# Editing a nanobody against a Rap1a immunity protein

Target, a Rap1a immunity protein domain-containing protein from Alphaproteobacteria: MRKWERGAVFAAFIAILNLTADSTPASADWLRGHRVMAQCELDASRADWTFCDGYVTGVAESLKLGGAICPPGEMDPKNLAKITLEYMRAHEEILHQVSFALAGRALKQAYPCEPKQH

Starting nanobody, numbered sequentially: EVQLVESGGGLVQPGGSLRLSCAASGSISSFFLMAWYRQAPGKGRELVAGIFSDGYTFYADSVKGRFTISRDNAKNTLYLQMNSLRPEDTAVYYCAFYRRRGTRYDTIVYWGQGTLVTVSS

Folding the sequences together gives this model.
Amino acid sequence: MRKWERGAVFAAFIAILNLTADSTPASADWLRGHRVMAQCELDASRADWTFCDGYVTGVAESLKLGGAICPPGEMDPKNLAKITLEYMRAHEEILHQVSFALAGRALKQAYPCEPKQH
Amino acid sequence: EVQLVESGGGLVQPGGSLRLSCAASGSISSFFLMAWYRQAPGKGRELVAGIFSDGYTFYADSVKGRFTISRDNAKNTLYLQMNSLRPEDTAVYYCAFYRRRGTRYDTIVYWGQGTLVTVSS
Repeated sequence: MRKWERGAVFAAFIAILNLTADSTPASADWLRGHRVMAQCELDASRADWTFCDGYVTGVAESLKLGGAICPPGEMDPKNLAKITLEYMRAHEEILHQVSFALAGRALKQAYPCEPKQH
Repeated sequence: EVQLVESGGGLVQPGGSLRLSCAASGSISSFFLMAWYRQAPGKGRELVAGIFSDGYTFYADSVKGRFTISRDNAKNTLYLQMNSLRPEDTAVYYCAFYRRRGTRYDTIVYWGQGTLVTVSS
């Protein structure tokens, strides 16, 4: 039986933690839209977009690598955060859902990959 | 149009408590987010706490564990219970209510006039 978790270090220690982890003994719930929106609102109010920029940029990079979004050029992390926050403000009825899906919908709406043949 | 009136501010010693109220002139069930902001002298206005229409609450790190946001839909009133007050909590406190305008995805924010909280010996 092990009890643990601190955090630690990075890849090497994280690999060990993955076998014995203990800094957060309770299983974390999925990051939901409420929590991301709340933190983005807090970030915006302080002009300090640290969490919101990092989270949404991570989602955007994952989607871009997978071909799910097609931005026309380099994306500013703050602009990605604002796009996502505005989407969440407009869709409060689904904020209980997983934040990756909500941010993904926001970014797919903003940067579609579809051909323009219709 | 909705009018918001804050009350409950005042002078309190460090470690003390205050309860702020924000009374709305109409039903608060149409707002998807209700929040408290504060503005200290010489500083920008910052978000302190919020509550979504489904009851989910959140707080700025500086007040988490000390402040509690709540609402009473029957009285159309939003509350902020402030405990363990510190001098750095001194500010004018504003309530802000967020509503979606019709079927367009525009957000309208209504603001109160503010209530002063002073934490001082």

All structures and binding outcomes here were computed rather than measured.

## CDR2 and the neighboring loops

Under the F32A, Y56F, F58L variant, interaction with the target was predicted to be strongly disfavored. The original rings had rested against target R89/E92, H34/R35 and A38/L42, respectively. No reliable pose emerged to separate the edits, and the starting design remained the current lead.

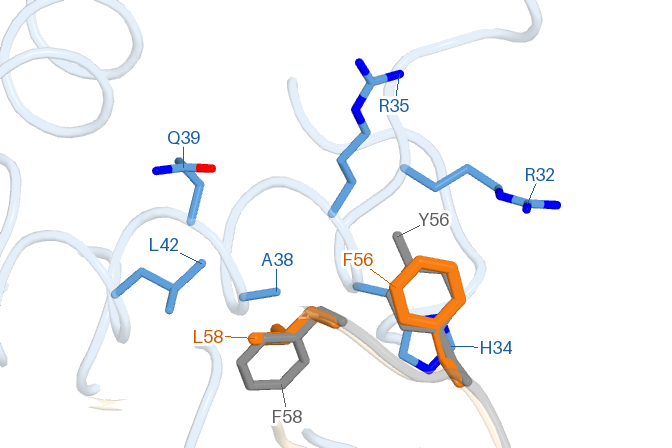
Y56F and F58L overlaid on the earlier pose near target H34, R35, A38 and L42, with old side chains gray, new ones orange and target residues blue. Each close-up shows one of several predicted models, with close polar atoms joined by dashes; the description keeps to bonds found in a majority of the models.

Predicted binding after F52T, T107S and I108E was reduced. Binder F52 had covered target H34, M37 and L95, while the other two positions made little contact. Losing the ring was a plausible cause, but the discarded variant's placement was uncertain.

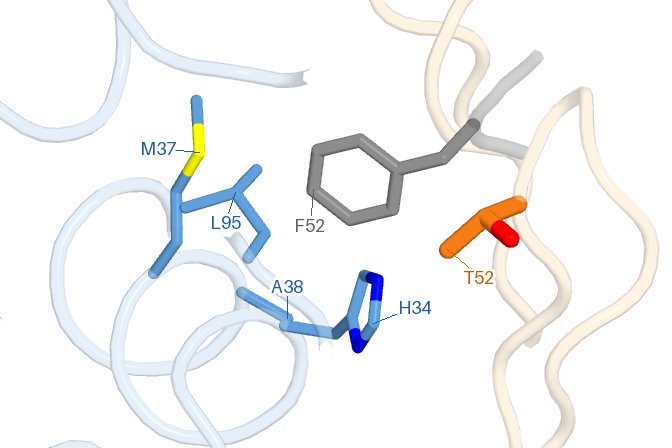
F52T beside target H34, M37, A38 and L95.

With F32E, F58K and R100N, the binder was expected to bind less readily. The edits replaced two packing rings with charges and removed the arginine paired with target E92 and E93. The pose was unresolved, and none was kept.

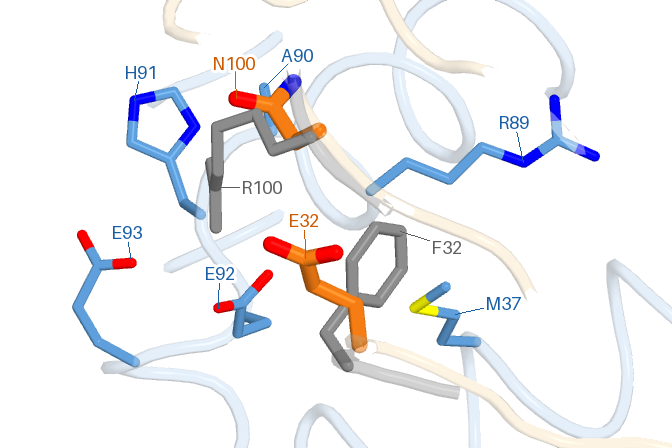
R100N and F32E overlaid on the earlier pose near target R89, A90, E92 and E93.

## CDR3 and CDR1 around target E41 and R89

For Y98R, the computed verdict was favorable. The tyrosine had only grazed target E41, whereas arginine lay against target R89 despite their like charges. Binder R100 and Y105 each lost a contact with target A90, so the contacts did not readily explain the gain. This variant became the current lead.

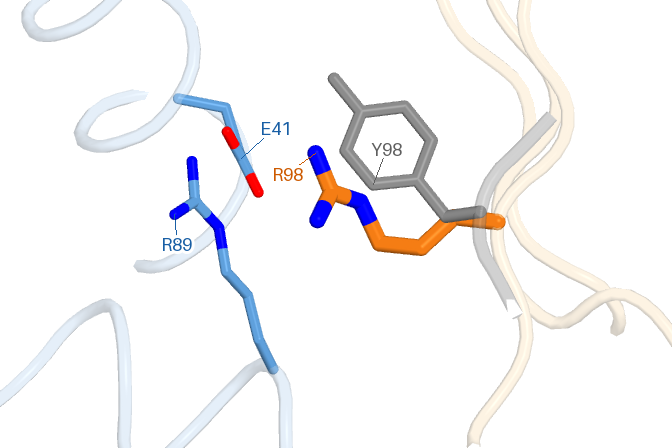
Y98R with target E41 and R89.

Modeled next were F32P, F52S and Y59H, which appeared to impair binding severely. Small residues replaced the rings on target R89/E92 and on the H34/M37/A38/L95 patch; binder Y59 had scarcely reached target L42. Lost packing was a possible reason, though no dependable pose showed it. The edits were dropped.

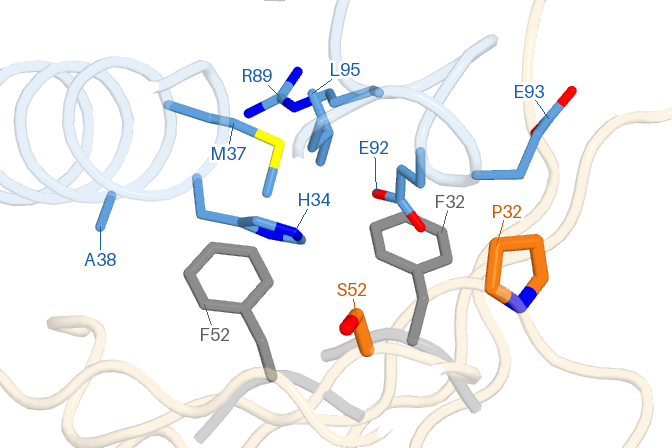
F32P and F52S near target H34, M37, R89, E92 and L95.

Under F32L, the predicted interaction was essentially unaffected. Leucine kept contact with target E92 but not R89, suggesting the ring was dispensable. Binder T107 also left target R89, while binder R100 regained its hydrogen bond to the target's A90 backbone. The current lead stood.

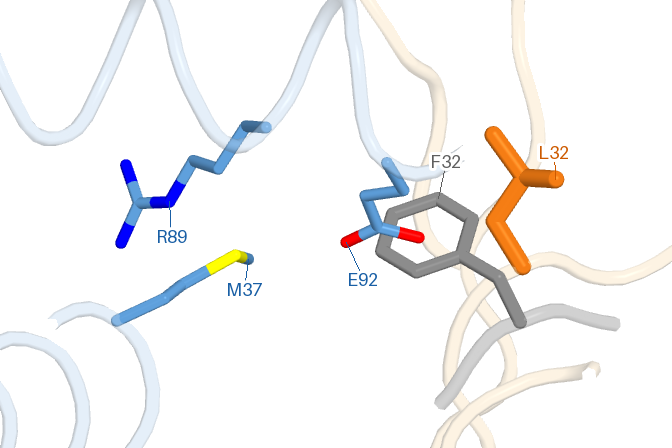
F32L with target M37, R89 and E92.

Binding after F32N, L33M and Y56I was predicted to improve. Methionine, longer and more flexible than leucine, settled against target E41. Binder N32 and I56 kept contact with target E92 and H34, respectively, giving up R89 and R35. No edit could be credited alone, and all three entered the current lead.

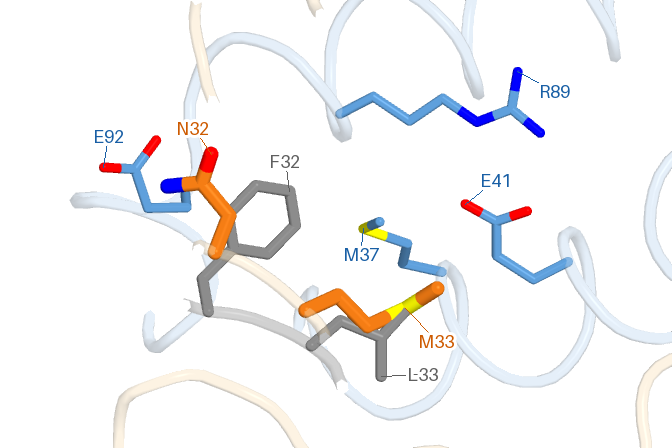
F32N and L33M near target M37, E41, R89 and E92.

## Side chains facing the target helices

Carrying M33L, F58M and T107W, the binder was expected to bind far less readily. Binder L33 hardly reached target E41, M58 traded target L42 for E41, and W107 lost target A90. Binder F52 also slipped off target L95. New contacts from binder R104 to target A90 and H91 apparently did not compensate, and the variant was dropped.

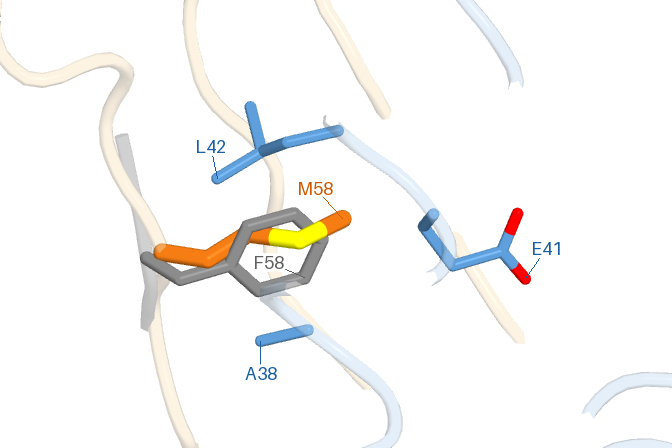
F58M beside target A38, E41 and L42.

For Y59L, R98S and T107R, the computed verdict was strongly unfavorable. In the current lead, R98 formed a salt bridge with target E41, which serine could not make. Arginine at 107 may also have been repelled by target R89. Without a trustworthy pose these remained inferences, and nothing was kept.

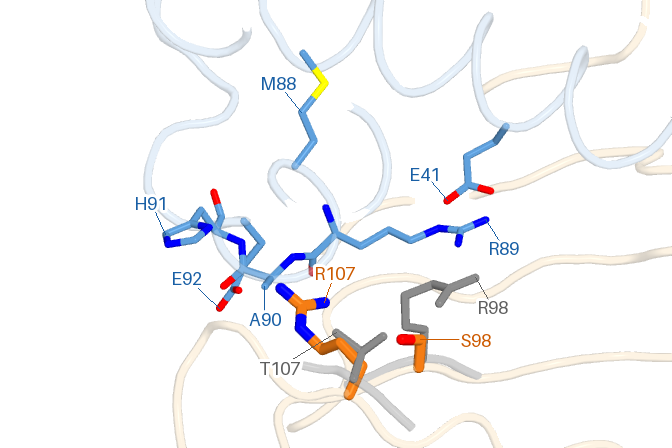
T107R and R98S overlaid on the earlier pose near target E41, R89 and A90.

When modeled, Y105Q appeared to leave binding about the same. Tyrosine had leaned on target H91, while glutamine only brushed target A90 and Q109, so that ring contact seemed to contribute little. The current lead kept Y105.

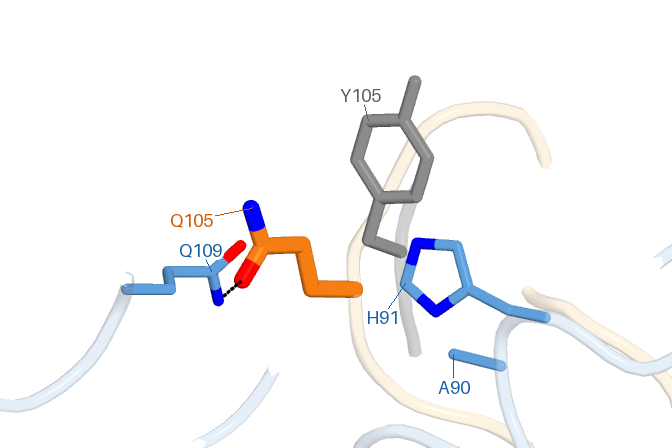
Y105Q with target A90, H91 and Q109.

Under F52T, F58Y and T107L, the predicted interaction was strongly disfavored. The edits removed the ring over target M37 and L95, added a hydroxyl by nonpolar target A38 and L42, and enlarged the residue facing target R89 and A90. The variant could not be placed reliably and was discarded.

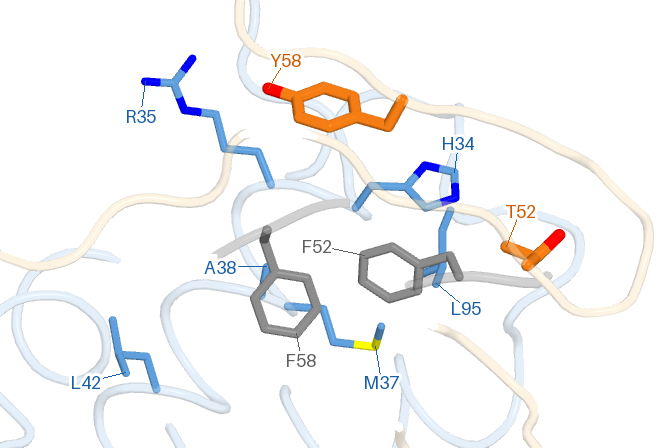
F52T and F58Y near target H34, M37, A38, L42 and L95.

Predicted binding after F52M alone was reduced. Methionine still met target H34, M37 and A38 but missed L95, suggesting that the broad ring spanned this largely nonpolar patch better. Binder F52 stayed.

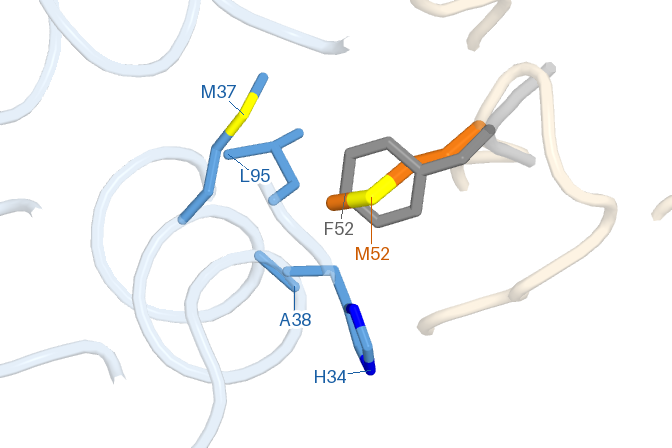
F52M beside target H34, M37, A38 and L95.

With F58W, Y59I and R100G, the binder was expected to bind much less readily. Of the replaced residues, only F58 had been in close contact, with target A38 and L42. Tryptophan may have been too bulky, or glycine may have loosened CDR3, but the pose was too uncertain to tell. The current lead held.

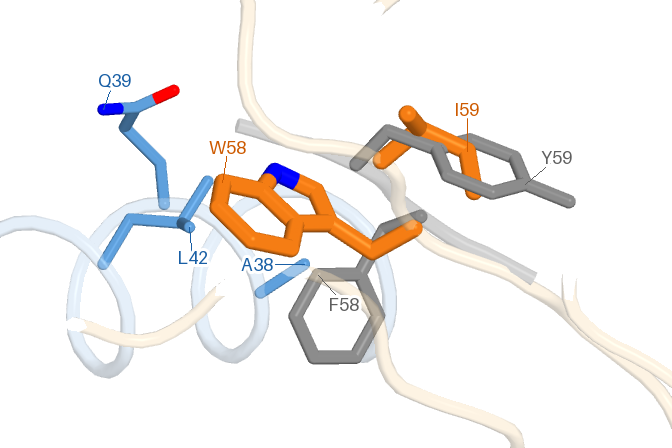
F58W and Y59I overlaid on the earlier pose near target A38, Q39 and L42.

For F52H, F58M and T107W, the computed verdict was neutral. Binder H52 retained only target M37, W107 skimmed target R89, and N32 lost target E92. However, binder M58 covered target A38, E41 and L42, while binder R100 and R104 gained hydrogen bonds to the target backbone at R89 and A90. These gains may have offset the losses. The edits were not adopted.

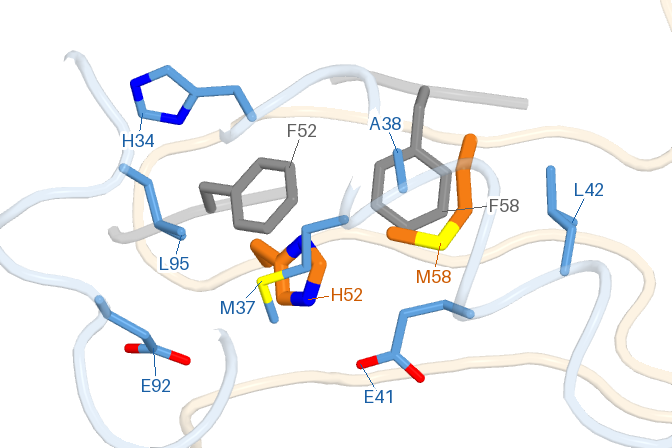
F52H and F58M near target M37, A38, E41 and L42.

## The target loop from H91 to L95

Modeled together, F31R, S53R and Y105Q appeared to enhance binding greatly. Where serine had made no lasting contact, R53 lay against target E92, made a backbone hydrogen bond to it and formed a salt bridge with target E93. Binder Q105 hydrogen-bonded to target H91, M33 gained a backbone hydrogen bond to target E92, and position 31 remained unengaged. Arginine plausibly suited this acidic loop, though it was not tested alone. All three edits joined the current lead.

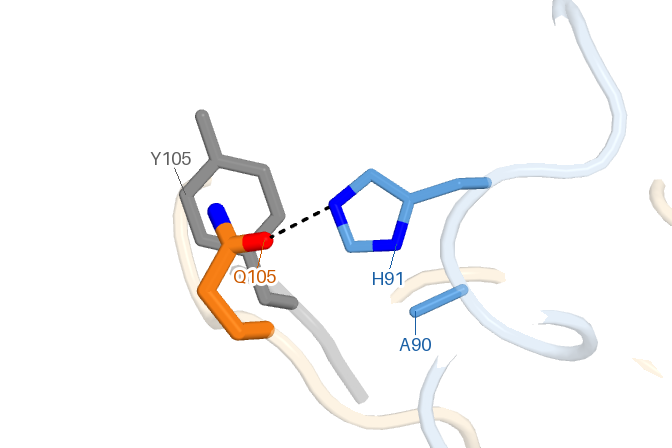
Y105Q with target A90 and H91.

Under N32V, R53Y and D54L, the predicted interaction was strongly disfavored. Valine lost the hydrogen bond to the target's R89 backbone, tyrosine touched target E92 and E93 without a salt bridge, and leucine gave up the hydrogen bond and packing with target H34. Those polar losses probably mattered, and the edits were dropped.

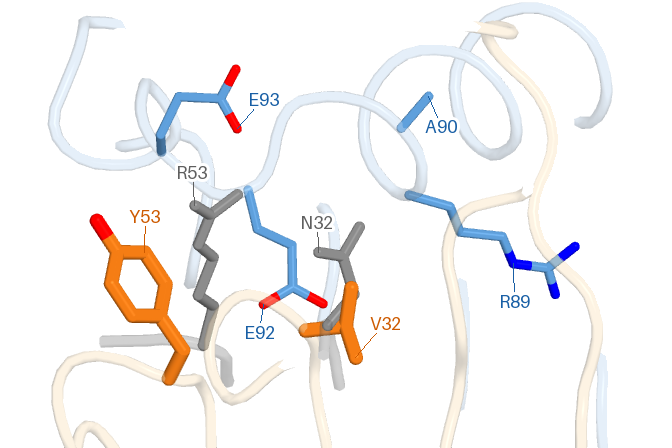
R53Y and N32V near target R89, A90, E92 and E93.

Predicted binding after R53K, I56T and R100M was about unchanged. Both salt bridges to target E93 disappeared, but K53 kept the backbone hydrogen bond and packing with target E92. Binder T56 added a hydrogen bond to target H34, and M100 rested on target A90. The bridges thus seemed replaceable, and the current lead stood.

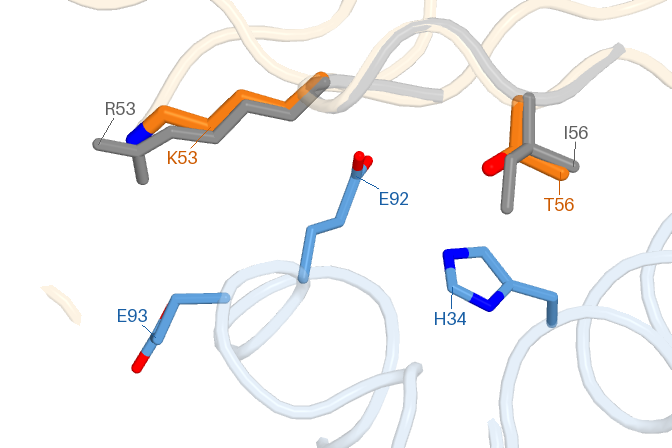
R53K and I56T with target H34, E92 and E93.

With N32D, F52L and T107N, the binder was expected to bind far less readily. Aspartate lost the contacts with target R89 and E92, perhaps repelled by the latter. Leucine missed target A38 and L95, asparagine only grazed target R89, and binder D54 stopped packing against target H34. Binder F58 gained target E41, but the variant was discarded.

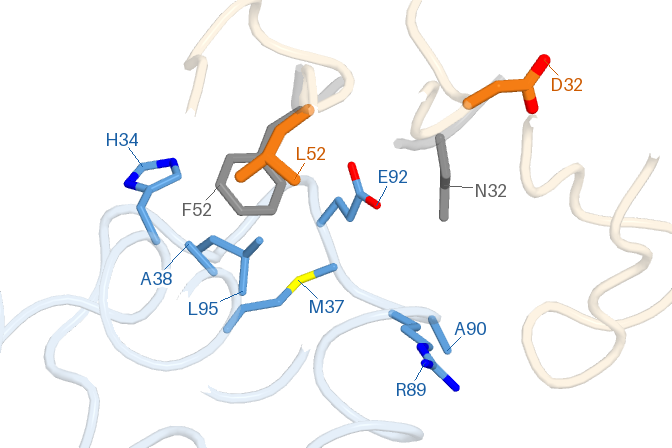
F52L and N32D near target H34, M37, R89, E92 and L95.

## The whole interface

The best design carried F31R, F32N, L33M, S53R, Y56I, Y98R and Y105Q. Its interface was confidently modeled, and its predicted binding was far better than the start's.

Final sequence: EVQLVESGGGLVQPGGSLRLSCAASGSISSRNMMAWYRQAPGKGRELVAGIFRDGITFYADSVKGRFTISRDNAKNTLYLQMNSLRPEDTAVYYCAFRRRRGTRQDTIVYWGQGTLVTVSS

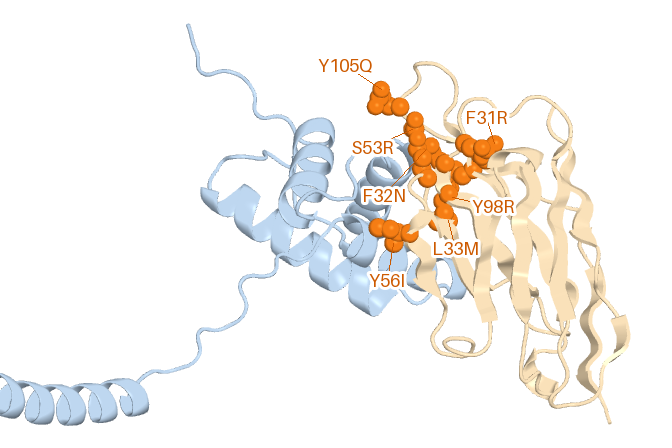
The final complex, with the target pale blue, the binder pale orange and side chains that differ from the start as orange spheres.

Along the target helix from H34 to S45, the predictions favored mostly nonpolar packing: binder F52 over H34, M37 and A38 and reaching to L95, F58 on A38 and L42, M33 on E41, and the never-edited L47 on E41 and L42. Binder D54 added a hydrogen bond to target H34, and R98, the only edit to help alone, eventually paired with target E41.

Around target R89 to E93, they favored polar partners: neutral N32, a long basic residue at 53, and compact T107. Binder positions 56, 100 and 105 tolerated some variety.

Variants replacing binder F52 or F58 fared worse, except for one that gained hydrogen bonds elsewhere. The predictions also disfavored combinations that put an acid at binder position 32, removed R98, or exchanged the polar side chains at 32, 53 and 54 for more hydrophobic ones.